Interviewer: A glutamate on one of the target's helices sits in the middle of this site, ringed by an antibody's heavy-chain loops. The target is a bAvd-like domain-containing protein from Pseudomonadota, or possibly one domain of it.

Its sequence is: MRLMTKLEELDAYTHTVLHQFPRIERHLLSAEMRGAMNKVMRQVVVAWKRKQKSAALFDLDVEVEVFRGLIRKAHRLGYINTERLEVWMRHTNEIGRMVGAWIKNEGGKAMQ

The starting antibody Fv is: VH: QITLKESGPTLVKPTQTLTLTCTVSGFSVKDYIMHWIRQPPGKALEWLGVISTEGITSYNAAFMSRLTITKDNSKNQVVLTMNNMDPVDTATYYCARASGSRSKLDYWGQGTLVTVSS VL: DIQMTQSPSSLSASVGDRVTITCKASQDVSNYLAWYQQKPGKAPKLLIYDRSNRYTGVPDRFSGSGYGTDFTFTISSLQPEDIATYFCQQSLFSRNTFGQGTKLEIK

A model of the two together, with the target as the first chain:
Amino acid sequence: MRLMTKLEELDAYTHTVLHQFPRIERHLLSAEMRGAMNKVMRQVVVAWKRKQKSAALFDLDVEVEVFRGLIRKAHRLGYINTERLEVWMRHTNEIGRMVGAWIKNEGGKAMQ
Amino acid sequence: QITLKESGPTLVKPTQTLTLTCTVSGFSVKDYIMHWIRQPPGKALEWLGVISTEGITSYNAAFMSRLTITKDNSKNQVVLTMNNMDPVDTATYYCARASGSRSKLDYWGQGTLVTVSS
Amino acid sequence: DIQMTQSPSSLSASVGDRVTITCKASQDVSNYLAWYQQKPGKAPKLLIYDRSNRYTGVPDRFSGSGYGTDFTFTISSLQPEDIATYFCQQSLFSRNTFGQGTKLEIK
């Protein structure tokens, strides 16, 4: 599954970036972002395995957006430079576009 | 041919607002992250701030209360606005283009000297 | 915030000499370090990025090394046109920070 390949690439990149965060964040923002990344990966599997995919795909889309918010927070706190923000967001946005295409392909109705 | 040129007033009175415009050619500001840096006479370079391709800004904390960076993609320009100027703000102001993922500043403008005095 | 400290603040050397300038970071910046050359009245020019990569058109006599907090810039054989001030720059964090500069003179 191409989405899983891209997601594993994002996960590897995320691991490298989080290692460079201040040590005080090791059990705070770094752990929170690692958890958010793991939750995105989990939700892909949930959506893949469920027969009725619509709710699982919307939950996946939400988790991707939460992860984007945490990337922007890391930048706001000064832990990453602007060039790294753009690279990290580009990887994450690629995932978001693939999730959006999956939602459209499954014919799920928009919630509101 | 890639060029960047800073333009604006060369003399500003204390408390006034400085507006500098960086006009570029040979590339589009919509595609590149742009930085502002200054250098007081005979002193070190001071990083002021940056604007991303999508307009996200980040500023040096020492200046962030009075500093704004904006851009106009249609005019291919990046604009620095700095309020409440003081004589210690006398410096040469540069715009610079970042290339790659690690803030390497590969092209700089020629710089413009701004003097702040009564 | 992060401090970048260069040593020496100035030096004088002869044509053909090996010149070494150091840059120390107050925190680990990995390999997010660049070196710039600035001639009087001119904007800085990028020489070295990512600690050790020469920018396009930069002569082989310029090199960089180090990691984390301790970095070295070397001119293997000084030439007359190398008279300038040299600056290091860290870019790991959102604020870019420059060293105070090293003025290089030829005698």

How do they meet?

Designer: All structures and outcomes here are computed, with binding effects predicted from modelled interfaces rather than measured. Numbering is sequential along each chain, and HC and LC mark the antibody's heavy and light chains.

That glutamate is target Glu83, which hydrogen-bonds with HC His35 and HC Ser103. The heavy chain also covers target Thr82, Leu85 and Glu86. The light chain meets the target loop from Gly78 to Asn81, along with Gln20 and Arg84.

Interviewer: What does LC S94A, in CDR-L3, do?

Designer: It ranks better than the start. LC Ser94 rests against target Gly78, and their backbones share a hydrogen bond. Alanine keeps both contacts and adds a backbone bond to target Ile80, so dropping the hydroxyl may let the loops settle together. This mutant becomes the parent sequence, the best so far, on which further changes are made and judged.

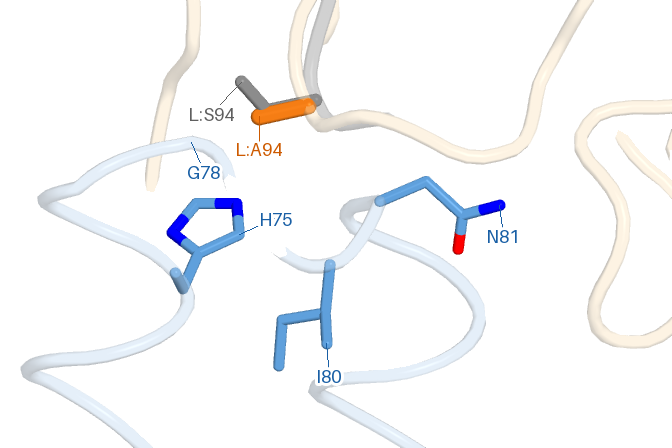
LC S94A is shown with the old side chain in gray, the new one in orange, and target His75, Gly78, Ile80 and Asn81 in blue. Only one of the repeated predictions is pictured each time, with dashes for its possible hydrogen bonds; only those that persist from model to model count as bonds in the text.

Interviewer: And HC V50T, in CDR-H2?

Designer: That mutant ranks far worse, and valine stays. HC Val50 lies against target Thr82, but with threonine the complex has no reliable predicted arrangement. The side chains are similar in size, so my inference is that this spot tolerates a hydroxyl poorly in place of a methyl.

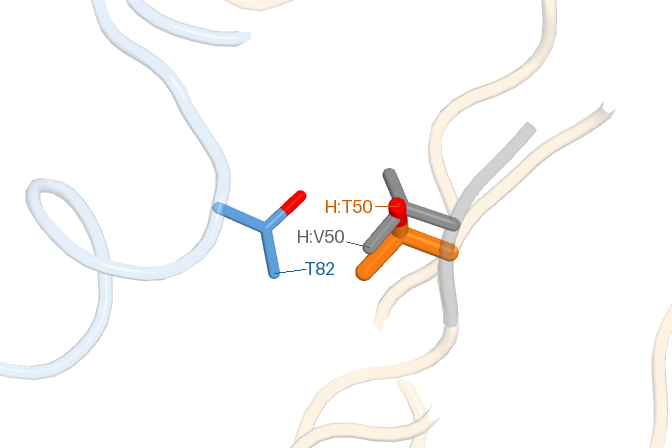
HC V50T is shown beside target Thr82.

Interviewer: How does HC G100N fare in CDR-H3?

Designer: It ranks about the same and is not kept. Glycine and asparagine both merely graze target Glu83. The neighbouring HC Ser101 gains a backbone hydrogen bond to target Asn81 and contact with Glu83, without any clear benefit.

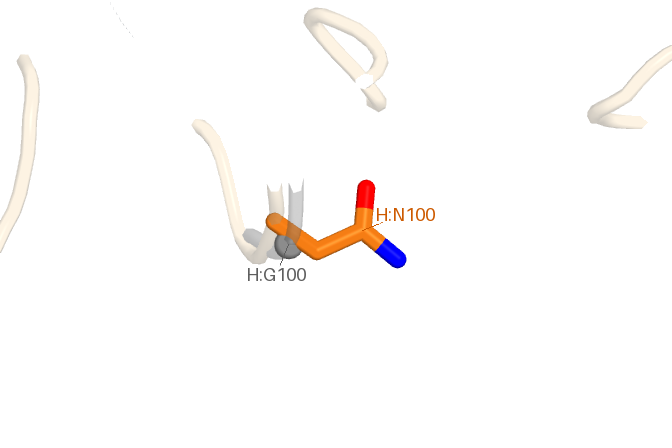
HC G100N is shown with no target residue near enough to draw.

Interviewer: What about HC S103D, in the same loop?

Designer: It ranks far worse, so serine remains. HC Ser103 hydrogen-bonds to target Glu83, whereas the mutant gives no trustworthy model to inspect. Aspartate would replace a hydrogen-bond donor with a negative charge beside another carboxylate, which is a likely reason.

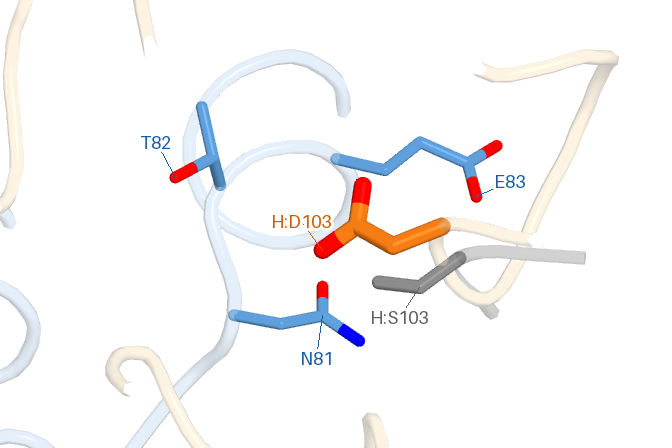
HC S103D appears with target Asn81, Thr82 and Glu83.

Interviewer: How about HC S101E, also in CDR-H3?

Designer: This mutant ranks better. Serine only brushes target Asn81, Glu83, Arg84 and Val87. Glutamate forms a salt bridge with Arg84, hydrogen-bonds to target Tyr13, and lies against both of them and Glu83, while a backbone hydrogen bond links it to Asn81. Its length seems to deliver the charge to suitable partners. HC S101E joins LC S94A in the parent sequence.

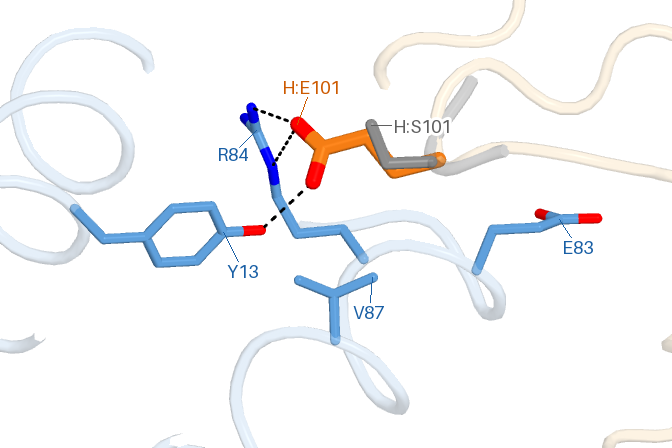
HC S101E is shown among target Tyr13, Glu83, Arg84 and Val87.

Interviewer: What happens with LC S30N, in CDR-L1?

Designer: The ranking hardly moves, and serine stays. Asparagine turns a glancing touch on target Gln20 into real packing, but that extra contact apparently adds little.

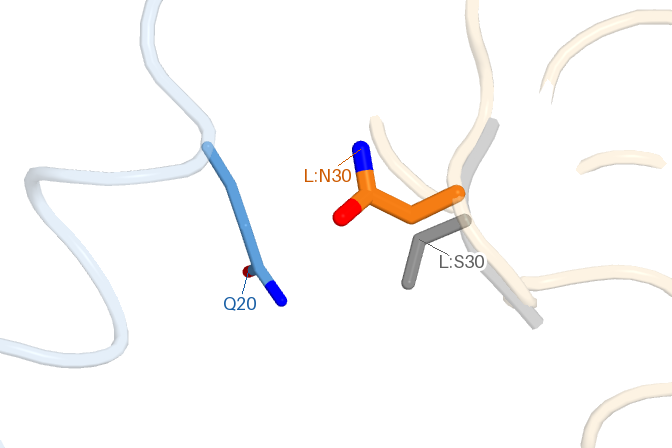
LC S30N is shown next to target Gln20.

Interviewer: And HC T53H, in CDR-H2?

Designer: It ranks worse and is set aside. Like threonine, histidine rests on target Glu86 and makes backbone and side-chain hydrogen bonds to it, so the local contacts don't explain the result. Across the interface, LC Ala94 loses its backbone bond to target Ile80, which may mean that the larger ring shifts how the antibody sits.

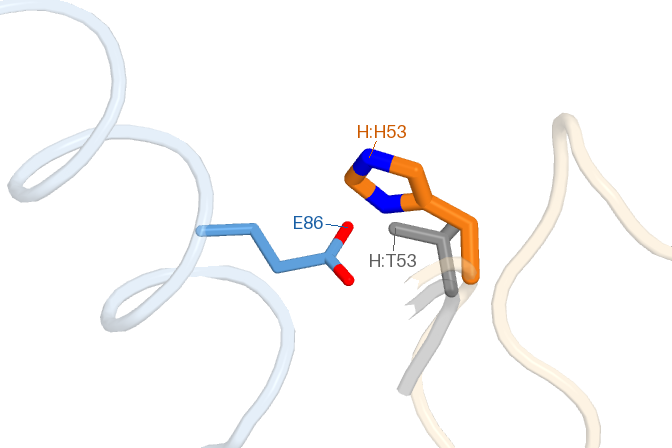
HC T53H appears alongside target Glu86.

Interviewer: Back in CDR-H3, what does HC E101W give?

Designer: Tryptophan ranks worse than the parent sequence. It still lies against target Glu83 and Arg84, but the salt bridge, the contacts with Tyr13 and the backbone bond to Asn81 disappear. Bulk seems a poor substitute for those polar interactions, and glutamate is retained.

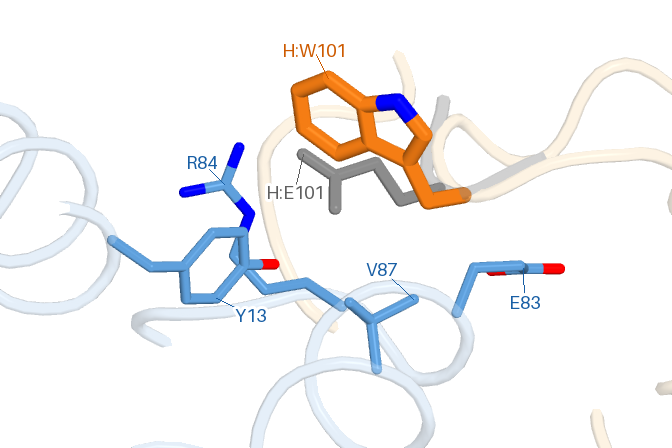
HC E101W is drawn with target Tyr13, Glu83, Arg84 and Val87.

Interviewer: And HC E101R?

Designer: That also ranks worse. Arginine keeps the backbone bond to target Asn81, but loses Tyr13 and puts a positive charge near Arg84, where the salt bridge was. Taken with serine and tryptophan, it suggests that this position benefits from both reach and negative charge. HC Glu101 stays.

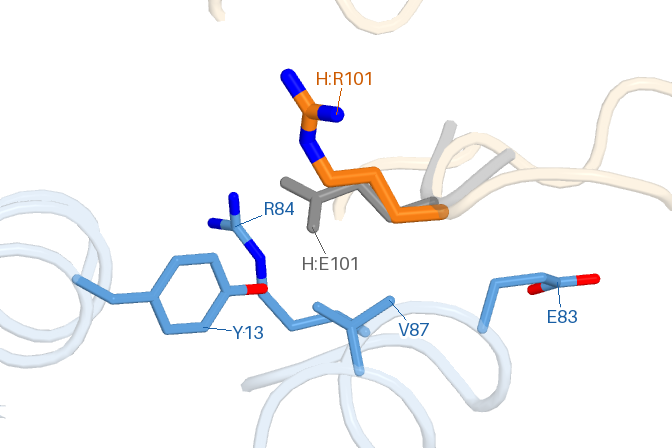
HC E101R is shown near target Tyr13, Glu83, Arg84 and Val87.

Interviewer: How does LC L92F, in CDR-L3, compare?

Designer: It ranks roughly level with the parent sequence, which keeps leucine. Either side chain rests against target Gln20. With phenylalanine, the backbone bond to target Asn81 goes, as do the hydrogen bond from HC Ser52 to target Glu86 and the packing of HC Glu101 and LC Phe93 against target Glu83 and Tyr79, respectively. The contacts don't explain why those losses cost so little.

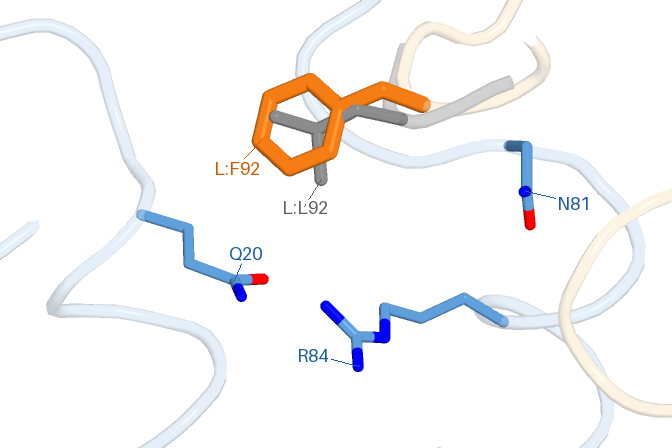
LC L92F appears with target Gln20, Asn81 and Arg84.

Interviewer: What does HC S103D do now that the parent sequence carries HC Glu101?

Designer: Again it ranks far worse and is dropped. This time the model shows aspartate close to the like charge of target Glu83, with serine's hydrogen bond gone. HC Glu101 also stops packing against target Arg84. That supports repulsion as the explanation in both backgrounds.

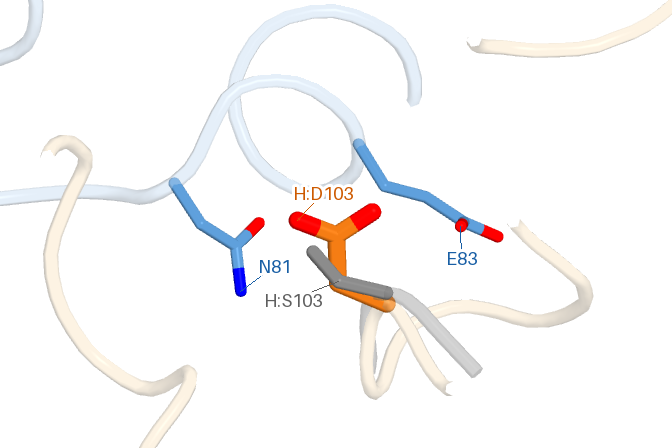
HC S103D is shown beside target Asn81 and Glu83.

Interviewer: What about LC Y32R, in CDR-L1?

Designer: The mutant ranks worse, so tyrosine remains. LC Tyr32 hydrogen-bonds to target Arg84 and lies against it, while arginine brings a positive charge that probably repels it. HC Glu101 loses its packing on Arg84 too, and LC Ala94 its backbone bond to target Ile80. A new contact between LC Phe93 and target Pro22 evidently doesn't compensate.

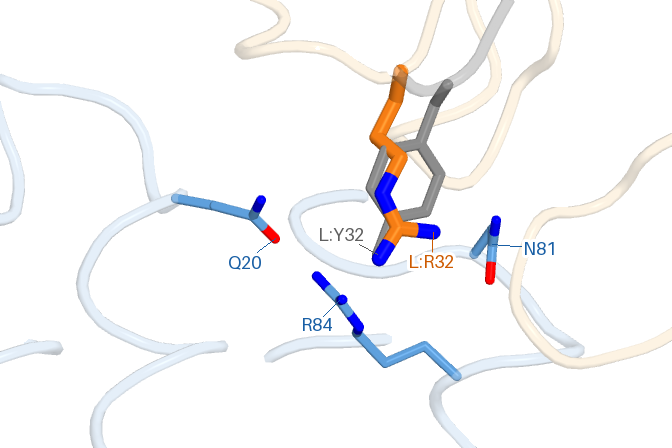
LC Y32R is drawn with target Gln20, Asn81 and Arg84.

Interviewer: Where does LC L92D, in CDR-L3, land?

Designer: It ranks far worse, and leucine stays. Leucine packs against target Gln20 and shares a backbone bond with Asn81, but aspartate scarcely reaches either. HC Glu101 loses its backbone bond to Asn81 and its packing on target Tyr13 and Glu83, though it gains Val87, and HC Arg102 comes near the like-charged target Arg84. Since phenylalanine is tolerated, I infer that LC position 92 needs hydrophobic bulk, which may also help position CDR-H3.

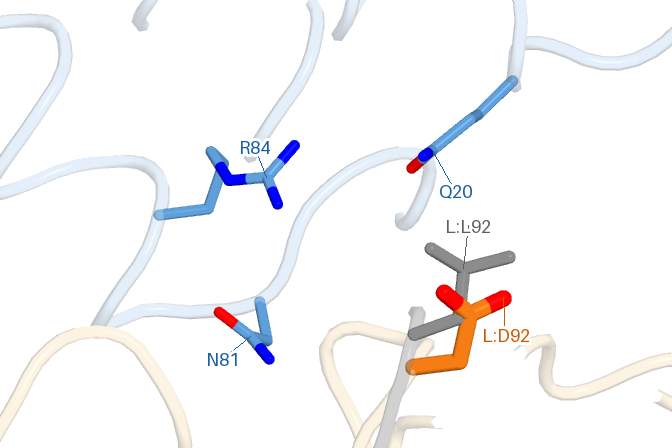
LC L92D is shown near target Gln20, Asn81 and Arg84.

Interviewer: And HC S52T, in CDR-H2?

Designer: Threonine ranks worse and is not carried forward. It preserves serine's hydrogen bond and packing with target Glu86 and adds contact with Thr82. However, HC Ile33 loses its packing on both, and HC Thr53 its packing on Glu86. HC Glu54 gains contact and a backbone bond with Glu86, bringing their negative charges close. The extra methyl may crowd a closely fitted patch.

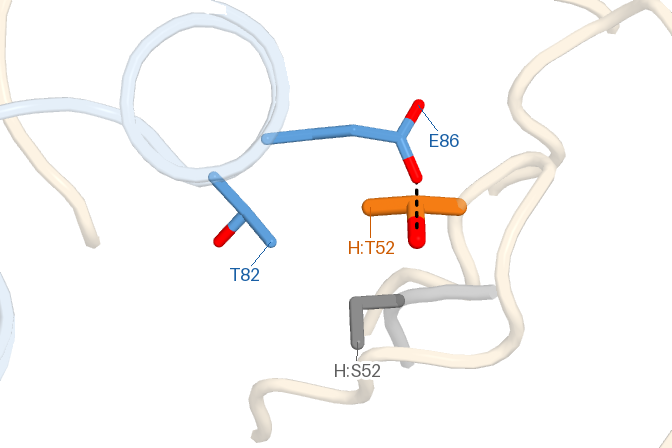
HC S52T appears with target Thr82 and Glu86.

Interviewer: What comes of HC S58F, in the same loop?

Designer: It ranks better. Serine only skims target His75 and Thr82, whereas phenylalanine settles against His75 and Gly78. The ring plausibly covers surface that serine cannot reach, helped by glycine having no side chain in the way. HC S58F enters the parent sequence.

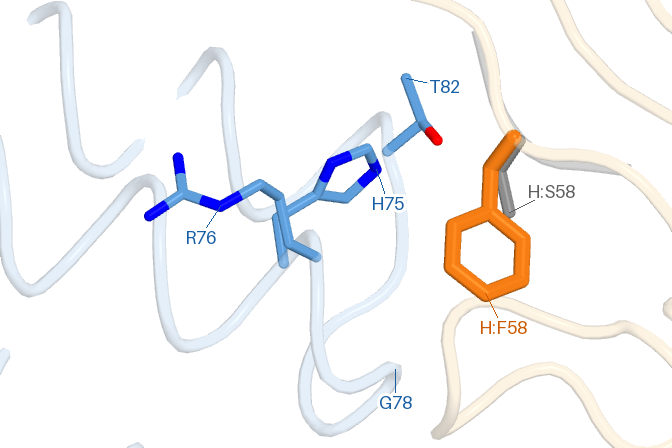
HC S58F is shown with target His75, Arg76, Gly78 and Thr82.

Interviewer: And HC M34V, in CDR-H1?

Designer: Its ranking is essentially unchanged, and methionine stays. Neither residue makes a lasting contact with the target, which fits that result.

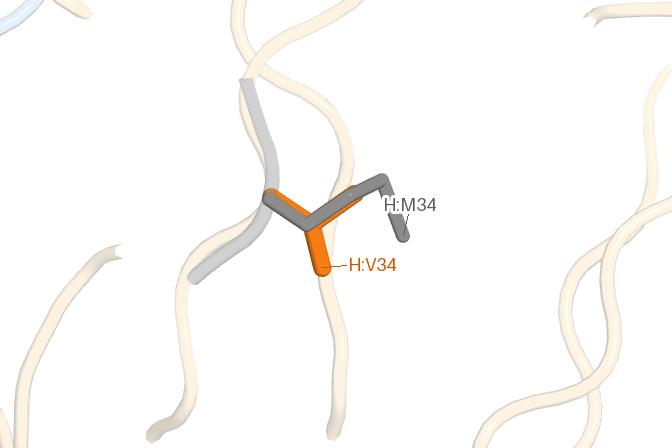
HC M34V is shown without target residues, as none is close enough to draw.

Interviewer: Which design is best overall?

Designer: The one carrying LC S94A and HC S101E/S58F. It ranks far better than the start, and its interface is predicted with confidence.

Its sequence is: VH: QITLKESGPTLVKPTQTLTLTCTVSGFSVKDYIMHWIRQPPGKALEWLGVISTEGITFYNAAFMSRLTITKDNSKNQVVLTMNNMDPVDTATYYCARASGERSKLDYWGQGTLVTVSS VL: DIQMTQSPSSLSASVGDRVTITCKASQDVSNYLAWYQQKPGKAPKLLIYDRSNRYTGVPDRFSGSGYGTDFTFTISSLQPEDIATYFCQQSLFARNTFGQGTKLEIK

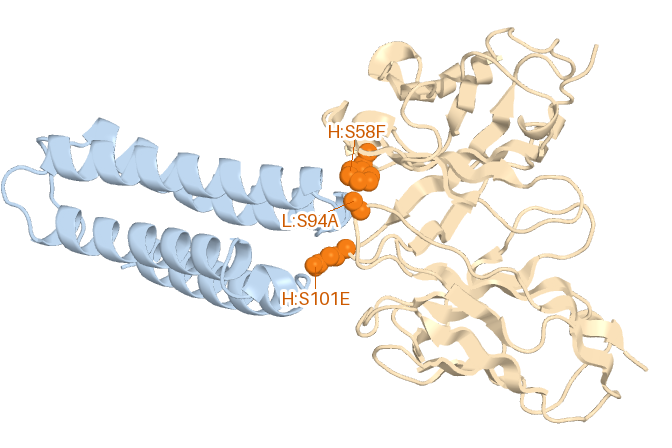
The whole final complex is shown with the target in pale blue, the binder in pale orange, and the side chains that differ from the start as orange spheres.

Interviewer: So what does this target want from a binder?

Designer: The predictions favor treating its adjacent charges separately. Target Glu83 suits hydrogen-bond donors, HC His35 and HC Ser103. Target Arg84 suits LC Tyr32 and a long acidic side chain, HC Glu101, which also reaches target Tyr13.

Around that centre, they favor nonpolar HC Val50 against target Thr82, aromatic HC Phe58 against target His75 and Gly78, and leucine or phenylalanine at LC position 92 against target Gln20. Small residues do best where backbones approach the target: LC Ala94 beside Gly78, and HC Ser52 and HC Thr53 beside Glu86.

They argue against aspartate at HC position 103 or LC position 92, arginine facing target Arg84, tryptophan at HC position 101, a hydroxyl at HC position 50, and added bulk at HC positions 52 and 53.